# Reading the interface between a minibinder and a LAGLIDADG protein

The target is a homing endonuclease LAGLIDADG domain-containing protein from Candidatus Woesearchaeota, possibly just one domain of it. Its site combines a helical surface, an exposed strand and neighboring loops.

Target sequence: MVGLKRHWMLGFIEASACFSIVIKRGRGYKCKNQVFADFSIKFPPDQHELARAIKKALGAGRIYCRSDKDRRCKEVLLKATALDDVKRIAAFLKMGFVSKARRQEFEVWVRCISSIDAGEHLTKEGLLRIALLREDLHSRRQWNKKNYCTIRQRIDPCEVYKRLGSIPTSCRVCKS

Starting binder, 73 residues: MRELIEDFMREMRGEEIEILEVDRVIITGKSGREYPVNYIIYEDSNGNAWIVVEANLDERDLTFDDAIRYILQ

The binder's first helix lies against target Leu128, Ala131 and Leu132, and its third strand pairs with the target backbone from Cys149 to Ile155. Each mutant is made from, and compared with, the best design so far, called the reference. All structures and changes in binding are computed, and none is confirmed by measurement.

## The second strand and the first helix

The first mutant changes binder Glu43 to Leu, removing a second-strand side chain that hydrogen bonds to target Tyr161. Checked in silico, it looks like a wash. Leucine only grazes target Pro168 and Ser170, which suggests that the lost bond matters little. The starting design remains the reference.

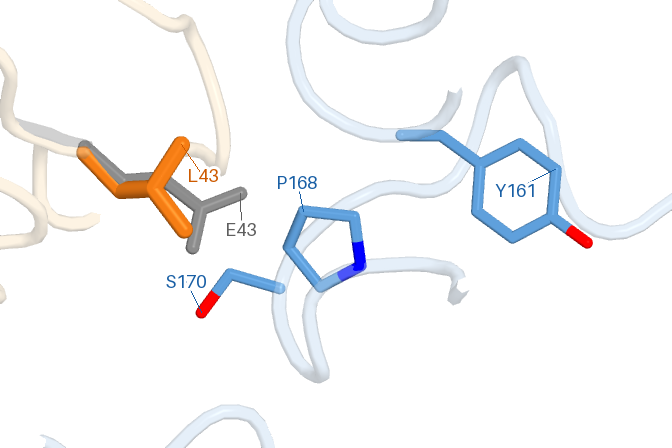
Glu43 to Leu, with the old side chain in gray, the new one in orange, and target Tyr161, Pro168 and Ser170 in blue. In every panel, a dashed line is a polar contact in that particular model; only those that persist from model to model count as bonds in the text.

The next mutant combines Arg2 to His, Glu18 to Trp and Ala55 to Met. Binder Arg2 touches target Leu132 and forms a salt bridge with Asp136, Glu18 skims target Arg25, and Ala55 pairs with the backbone of target Cys149. With these replacements, predicted binding improves greatly, and this mutant becomes the reference. His2 meets Leu132 and Glu135 and hydrogen bonds to Asp136, Trp18 rests against target Lys30 and Lys32, and Met55 keeps the backbone pairing. The broad indole plausibly adds buried surface, but this mutant alone cannot apportion the credit.

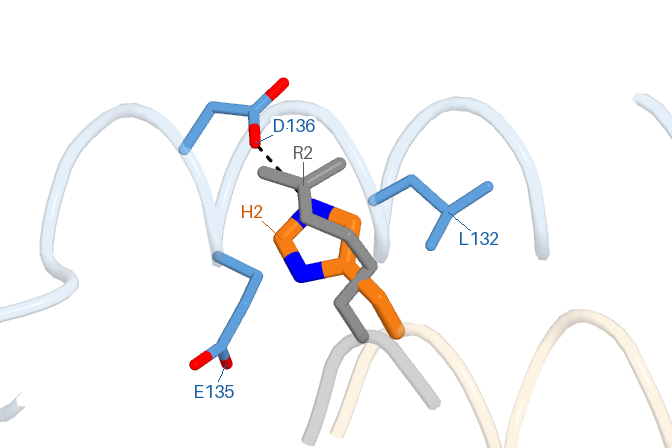
Arg2 to His, beside target Leu132, Glu135 and Asp136.

Met9 to Trp alters a first-helix residue that lies against target Leu128 and Arg129. Predicted affinity falls far below that of the reference. The model cannot place this binder reliably, so there are no new contacts to read. A rigid, bulky ring may not fit where flexible methionine does.

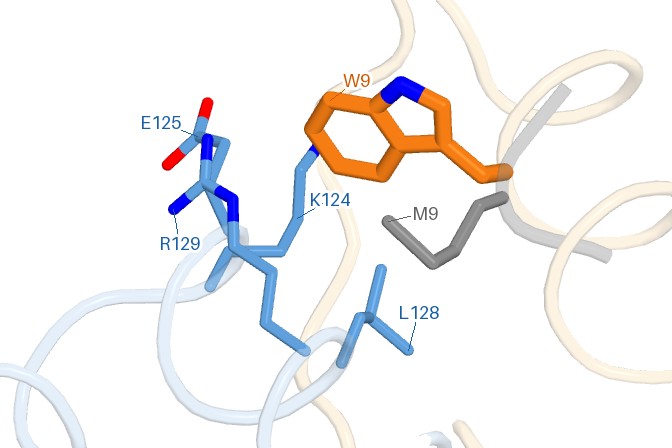
Met9 to Trp, with target Lys124, Glu125, Leu128 and Arg129.

## The helical face and the paired strand

Ile5 to His, Val52 to Ile and Glu54 to Arg come together. Binder Ile5 nestles among target Leu128, Ala131 and Leu132, while third-strand Val52 and Glu54 touch target Arg152 and Tyr148, respectively. In silico, this looks like a large downgrade. His5 retains only Leu132, Ile52 still meets Arg152, and Arg54 adds a hydrogen bond to target Thr150. Lost hydrophobic packing at position 5 is a likely cause, though it is not isolated.

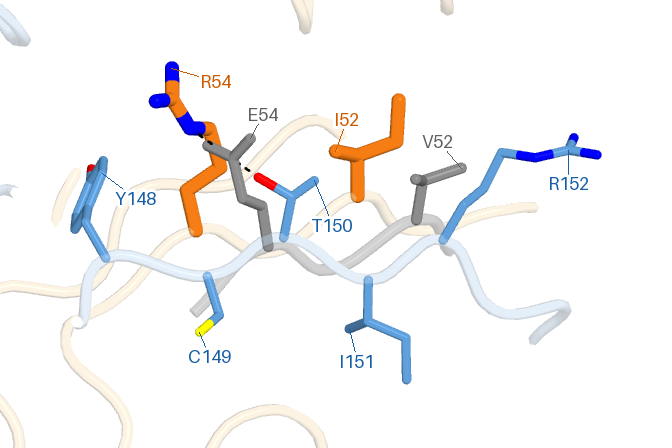
Glu54 to Arg and Val52 to Ile, along target Tyr148 through Arg152.

Another mutant carries Ile5 to Lys, Ile19 to Leu and Ile51 to Met. Binder Ile5 occupies the leucine patch, Ile19 touches target Lys124 and Leu127, and Ile51 contacts target Ile155 while pairing with the backbone of Gln153. With these replacements, predicted binding weakens sharply, and no dependable arrangement emerges. Burying a lysine charge seems the most disruptive change, although the other two may contribute.

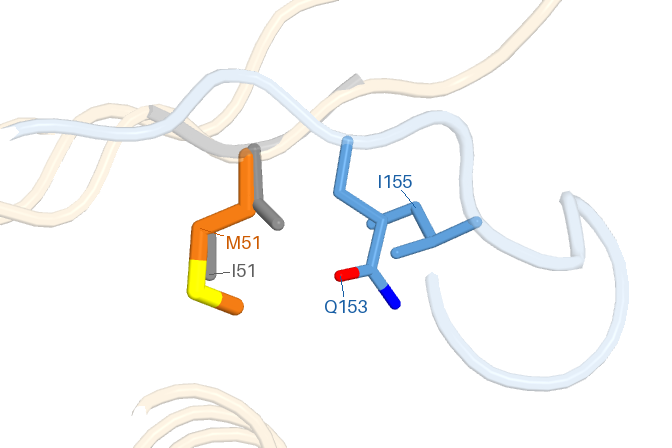
Ile51 to Met, laid onto the earlier design's pose, near target Gln153 and Ile155.

Ile5 to Glu changes only the residue facing target Leu128, Ala131 and Leu132. Computed affinity decreases steeply, and the binder's placement is uncertain. A carboxylate is costly to strip of water, and this nonpolar patch probably offers nothing in return, a reading that also fits the histidine and lysine mutants.

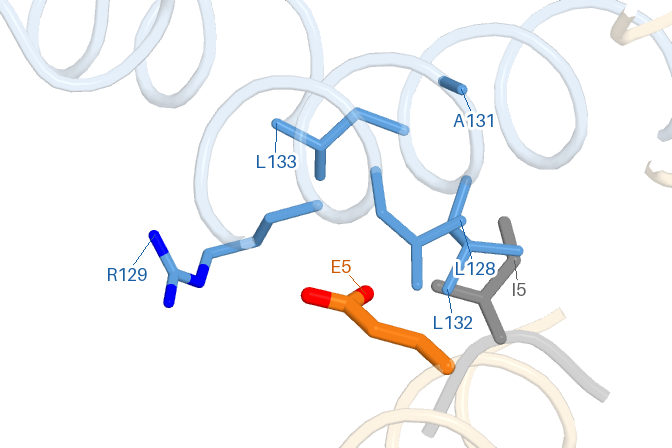
Ile5 to Glu, with target residues including Leu128, Ala131 and Leu132.

Next come Met9 to Ser, Ile19 to Asp and Glu54 to Lys. On the target, Met9 touches Leu128 and Arg129, Ile19 touches Lys124 and Leu127, and Glu54 touches Tyr148. Checked computationally, the combination looks like a major downgrade. Ser9 makes little contact, Asp19 forms a salt bridge with Lys124, and Lys54 reaches target Glu135, Tyr148 and Thr150. The whole binder shifts, and its Ile5 loses Leu128 and Ala131. The new charge pair apparently cannot repay the lost packing.

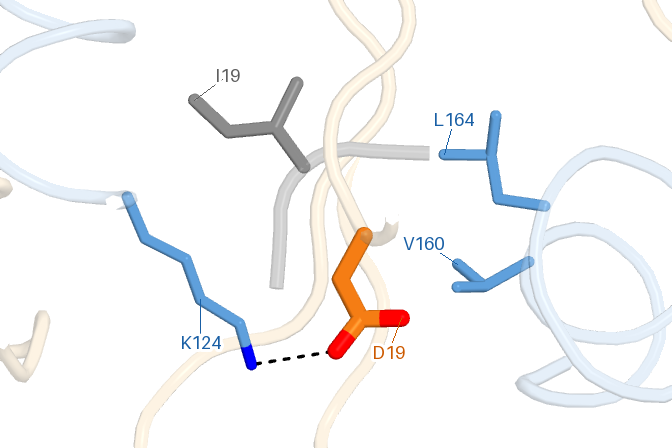
Ile19 to Asp, with the old binder laid onto the new pose, near target Lys124, Val160 and Leu164.

Val53 to Asn affects a third-strand residue whose backbone pairs with target Ile151. With asparagine, modelled binding weakens greatly. The backbone bond survives, but binder Leu57 and Phe64 lose their respective contacts with target Cys149 and Thr150. Valine favors strands and tolerates burial, so polar asparagine may unsettle the surrounding fold.

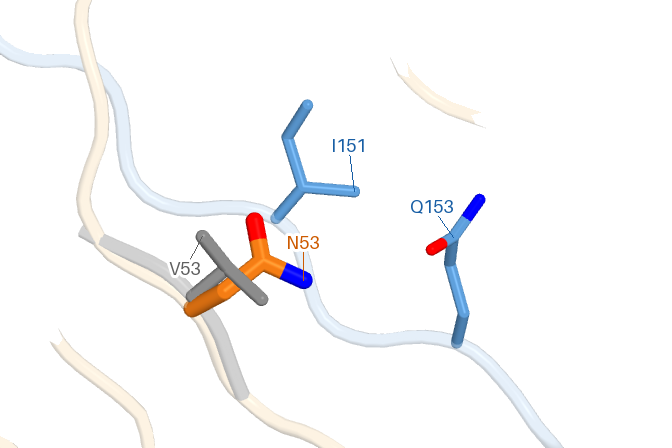
Val53 to Asn, beside target Ile151 and Gln153.

## The first helix and its adjoining loop

His2 to Glu replaces a binder residue that touches target Leu132 and Glu135 and hydrogen bonds to Asp136. Expected affinity drops far below the reference, and the model finds no trustworthy pose. Repulsion from the two target acids is a reasonable explanation, since neither arginine nor histidine brings a negative charge here.

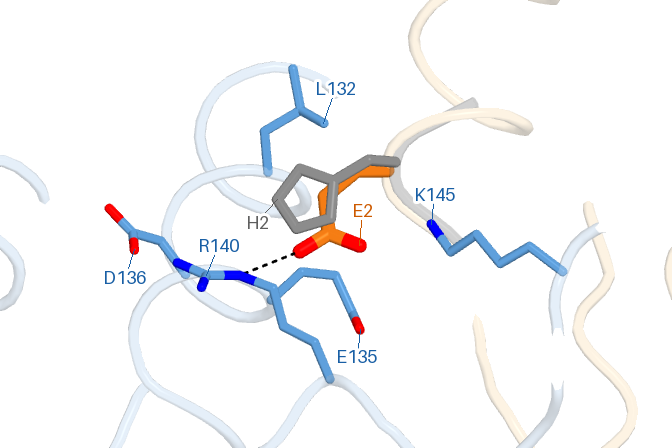
His2 to Glu, with target residues including Leu132, Glu135 and Asp136.

Ile17 to Asp changes a binder loop residue that leans on target Lys124. In silico, it looks like a severe downgrade, with no reliable pose to inspect. An acid beside lysine sounds attractive, but isoleucine probably uses the lysine's hydrocarbon stem and may also support the binder's own fold.

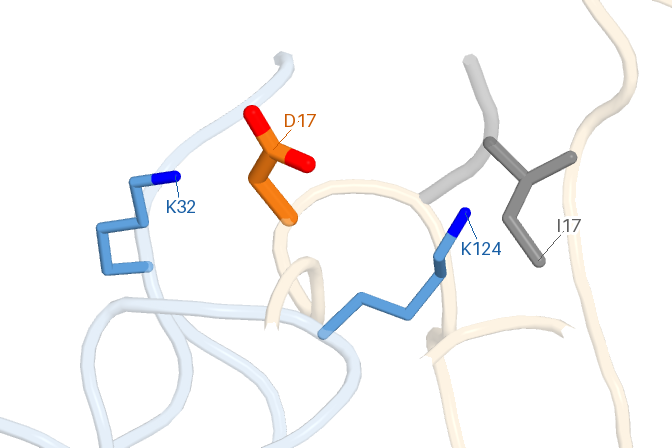
Ile17 to Asp, laid onto the earlier design's pose, near target Lys32 and Lys124.

Met9 to Ala shortens the side chain lying against target Leu128 and Arg129. With alanine, predicted binding improves, and this mutant becomes the reference. Ala9 only brushes Leu128, but binder Trp18 gains target Tyr29 and Val160, and binder Leu20 also reaches Val160. A small, helix-friendly residue may let the binder settle differently, where tryptophan would crowd it. Serine is also small, but it favors helices less and comes with two other replacements in its mutant.

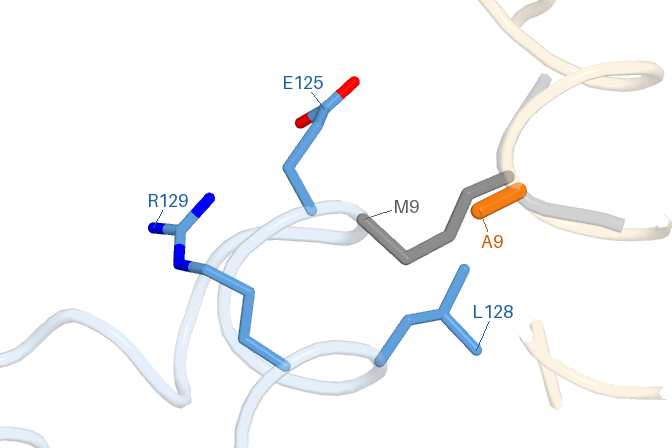
Met9 to Ala, beside target Glu125, Leu128 and Arg129.

## The rim of the interface

Glu15 to Lys, Ala49 to Gly and Leu72 to Ser form the next mutant. Binder Glu15 makes a backbone hydrogen bond to target Lys124, Ala49 pairs with and touches target Ile155, and Leu72 contacts target Ile155 and Glu159. Predicted affinity decreases relative to the reference. Both backbone bonds persist, but Gly49 no longer presses against Ile155, and Ser72 has no lasting target contact. Uncovering Ile155 may explain the loss, though the replacements cannot be separated.

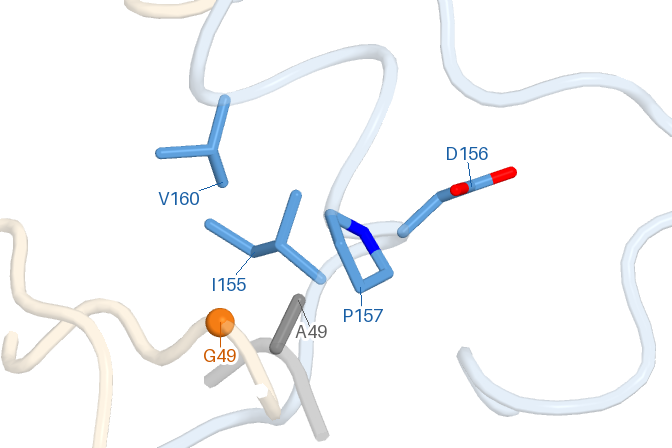
Ala49 to Gly, with target Ile155, Asp156, Pro157 and Val160.

Glu6 to Gln, Trp18 to Phe and Val52 to Ile are tried together. Binder Glu6 touches target Leu132, and Val52 touches target Arg152. Trp18, on the first strand, contacts target Tyr29, Lys30 and Val160 and hydrogen bonds to the backbone of Cys31. By computation, this looks like a downgrade. Gln6 and Ile52 keep their partners, whereas Phe18 touches just Lys30 and Cys31 and has no side-chain donor. That points tentatively to position 18.

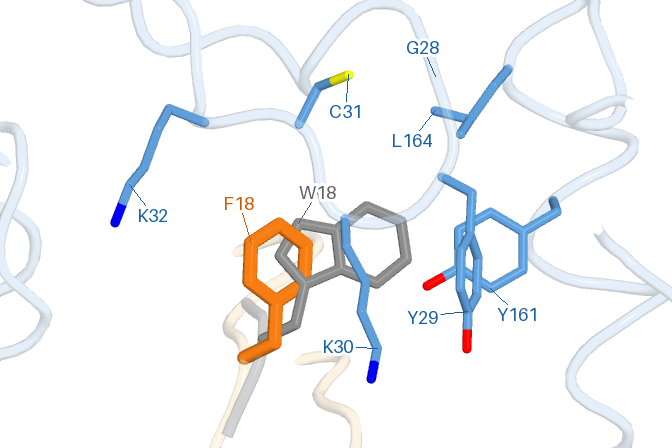
Trp18 to Phe, beside target Gly28 through Lys32, Tyr161 and Leu164.

Trp18 to Tyr, on its own, replaces the same ring spanning the target's Tyr29 loop and Val160. With tyrosine, predicted binding weakens greatly. Tyr18 touches target Lys30 and still hydrogen bonds to Cys31, but misses Tyr29 and Val160. An aromatic ring with a donor thus seems insufficient without the indole's shape. The contacts do not clearly explain why this mutant fares worse than the one containing phenylalanine.

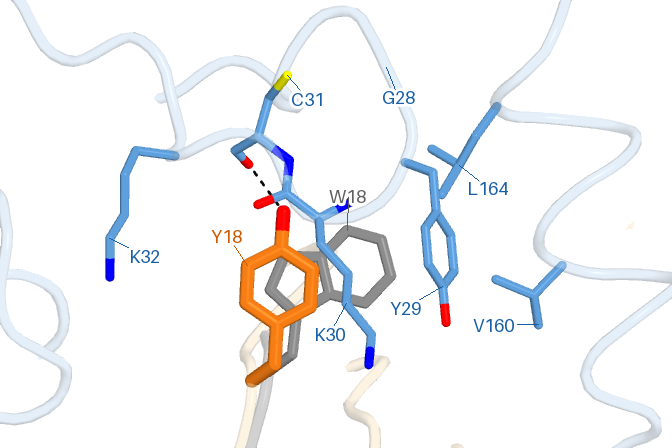
Trp18 to Tyr, beside target Gly28 through Lys32, Val160 and Leu164.

Glu3 to Tyr changes a first-helix residue with no consistent target contact in the reference. Computed affinity increases, and the replacement is carried forward. Tyr3 lies against target Lys145, and binder Met1 gains a backbone hydrogen bond to target Glu135. The ring probably extends the interface by covering the lysine's long side chain.

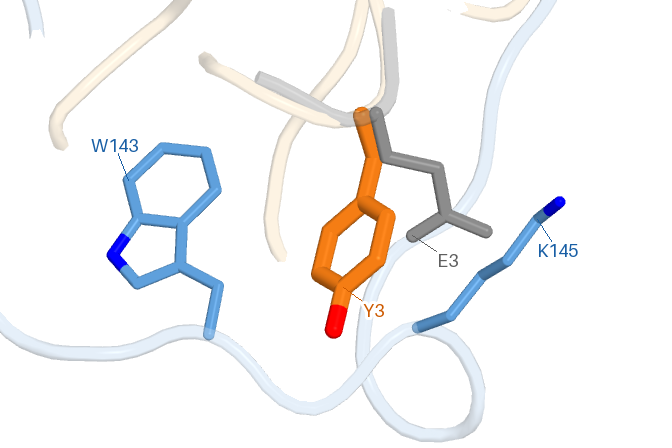
Glu3 to Tyr, near target Trp143 and Lys145.

Trp18 to Glu restores the starting residue in place of the ring that contacts target Tyr29, Lys30, Cys31 and Val160. Checked in silico, it looks like a large downgrade. Glu18 trades those contacts for a salt bridge with target Arg25, and binder Leu20 loses target Val160 and Arg163. This reversal isolates position 18 and suggests that tryptophan contributes substantially to the gain seen when it first appears.

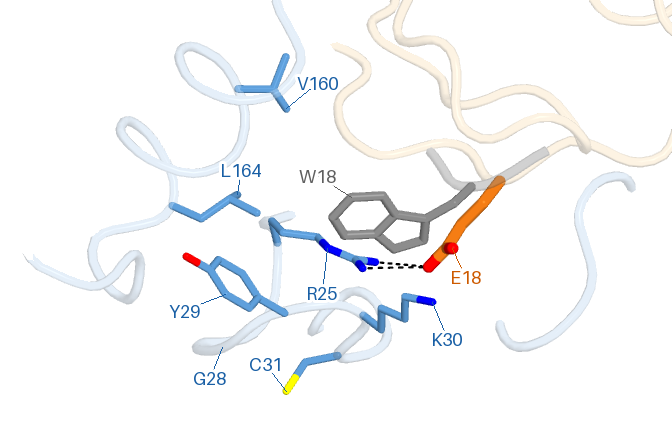
Trp18 to Glu, with target residues including Arg25, Tyr29, Lys30, Cys31 and Val160.

## The whole interface

The best design carries Arg2 to His, Glu3 to Tyr, Met9 to Ala, Glu18 to Trp and Ala55 to Met, and is predicted to bind far better than the start.

Final sequence: MHYLIEDFAREMRGEEIWILEVDRVIITGKSGREYPVNYIIYEDSNGNAWIVVEMNLDERDLTFDDAIRYILQ

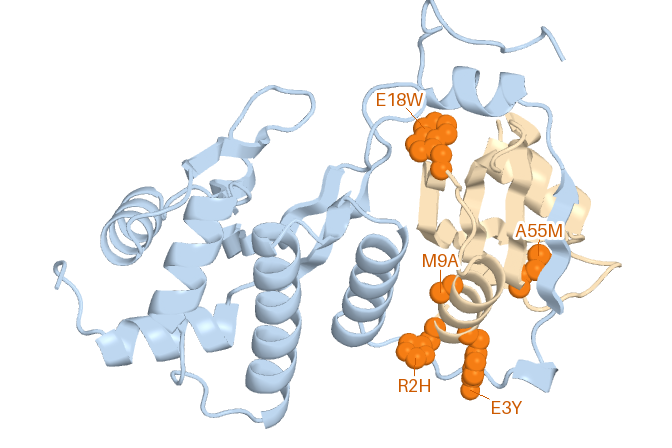
The final complex, with the target in pale blue, the binder in pale orange, and side chains that differ from the start as orange spheres.

The predictions favor a binder that pairs its third strand with target Cys149 through Ile155 and surrounds that pairing with nonpolar contacts. Strand-forming valine suits binder position 53, and Ala49 and Leu72 probably help by covering target Ile155. Against the target's helical face, they favor hydrophobic Ile5 and Ile17, probably Ile19 too, and a small alanine at position 9. At the rim, they favor tryptophan at 18, tyrosine at 3, and a nonacidic residue such as histidine at 2.

The changes to avoid, by the same predictions, are polar or charged residues at binder positions 5, 17 and 53, an acid facing target Glu135 and Asp136, a bulky ring at 9, and a smaller ring or an acid at 18. In these mutants, a new salt bridge does not make up for lost hydrophobic packing.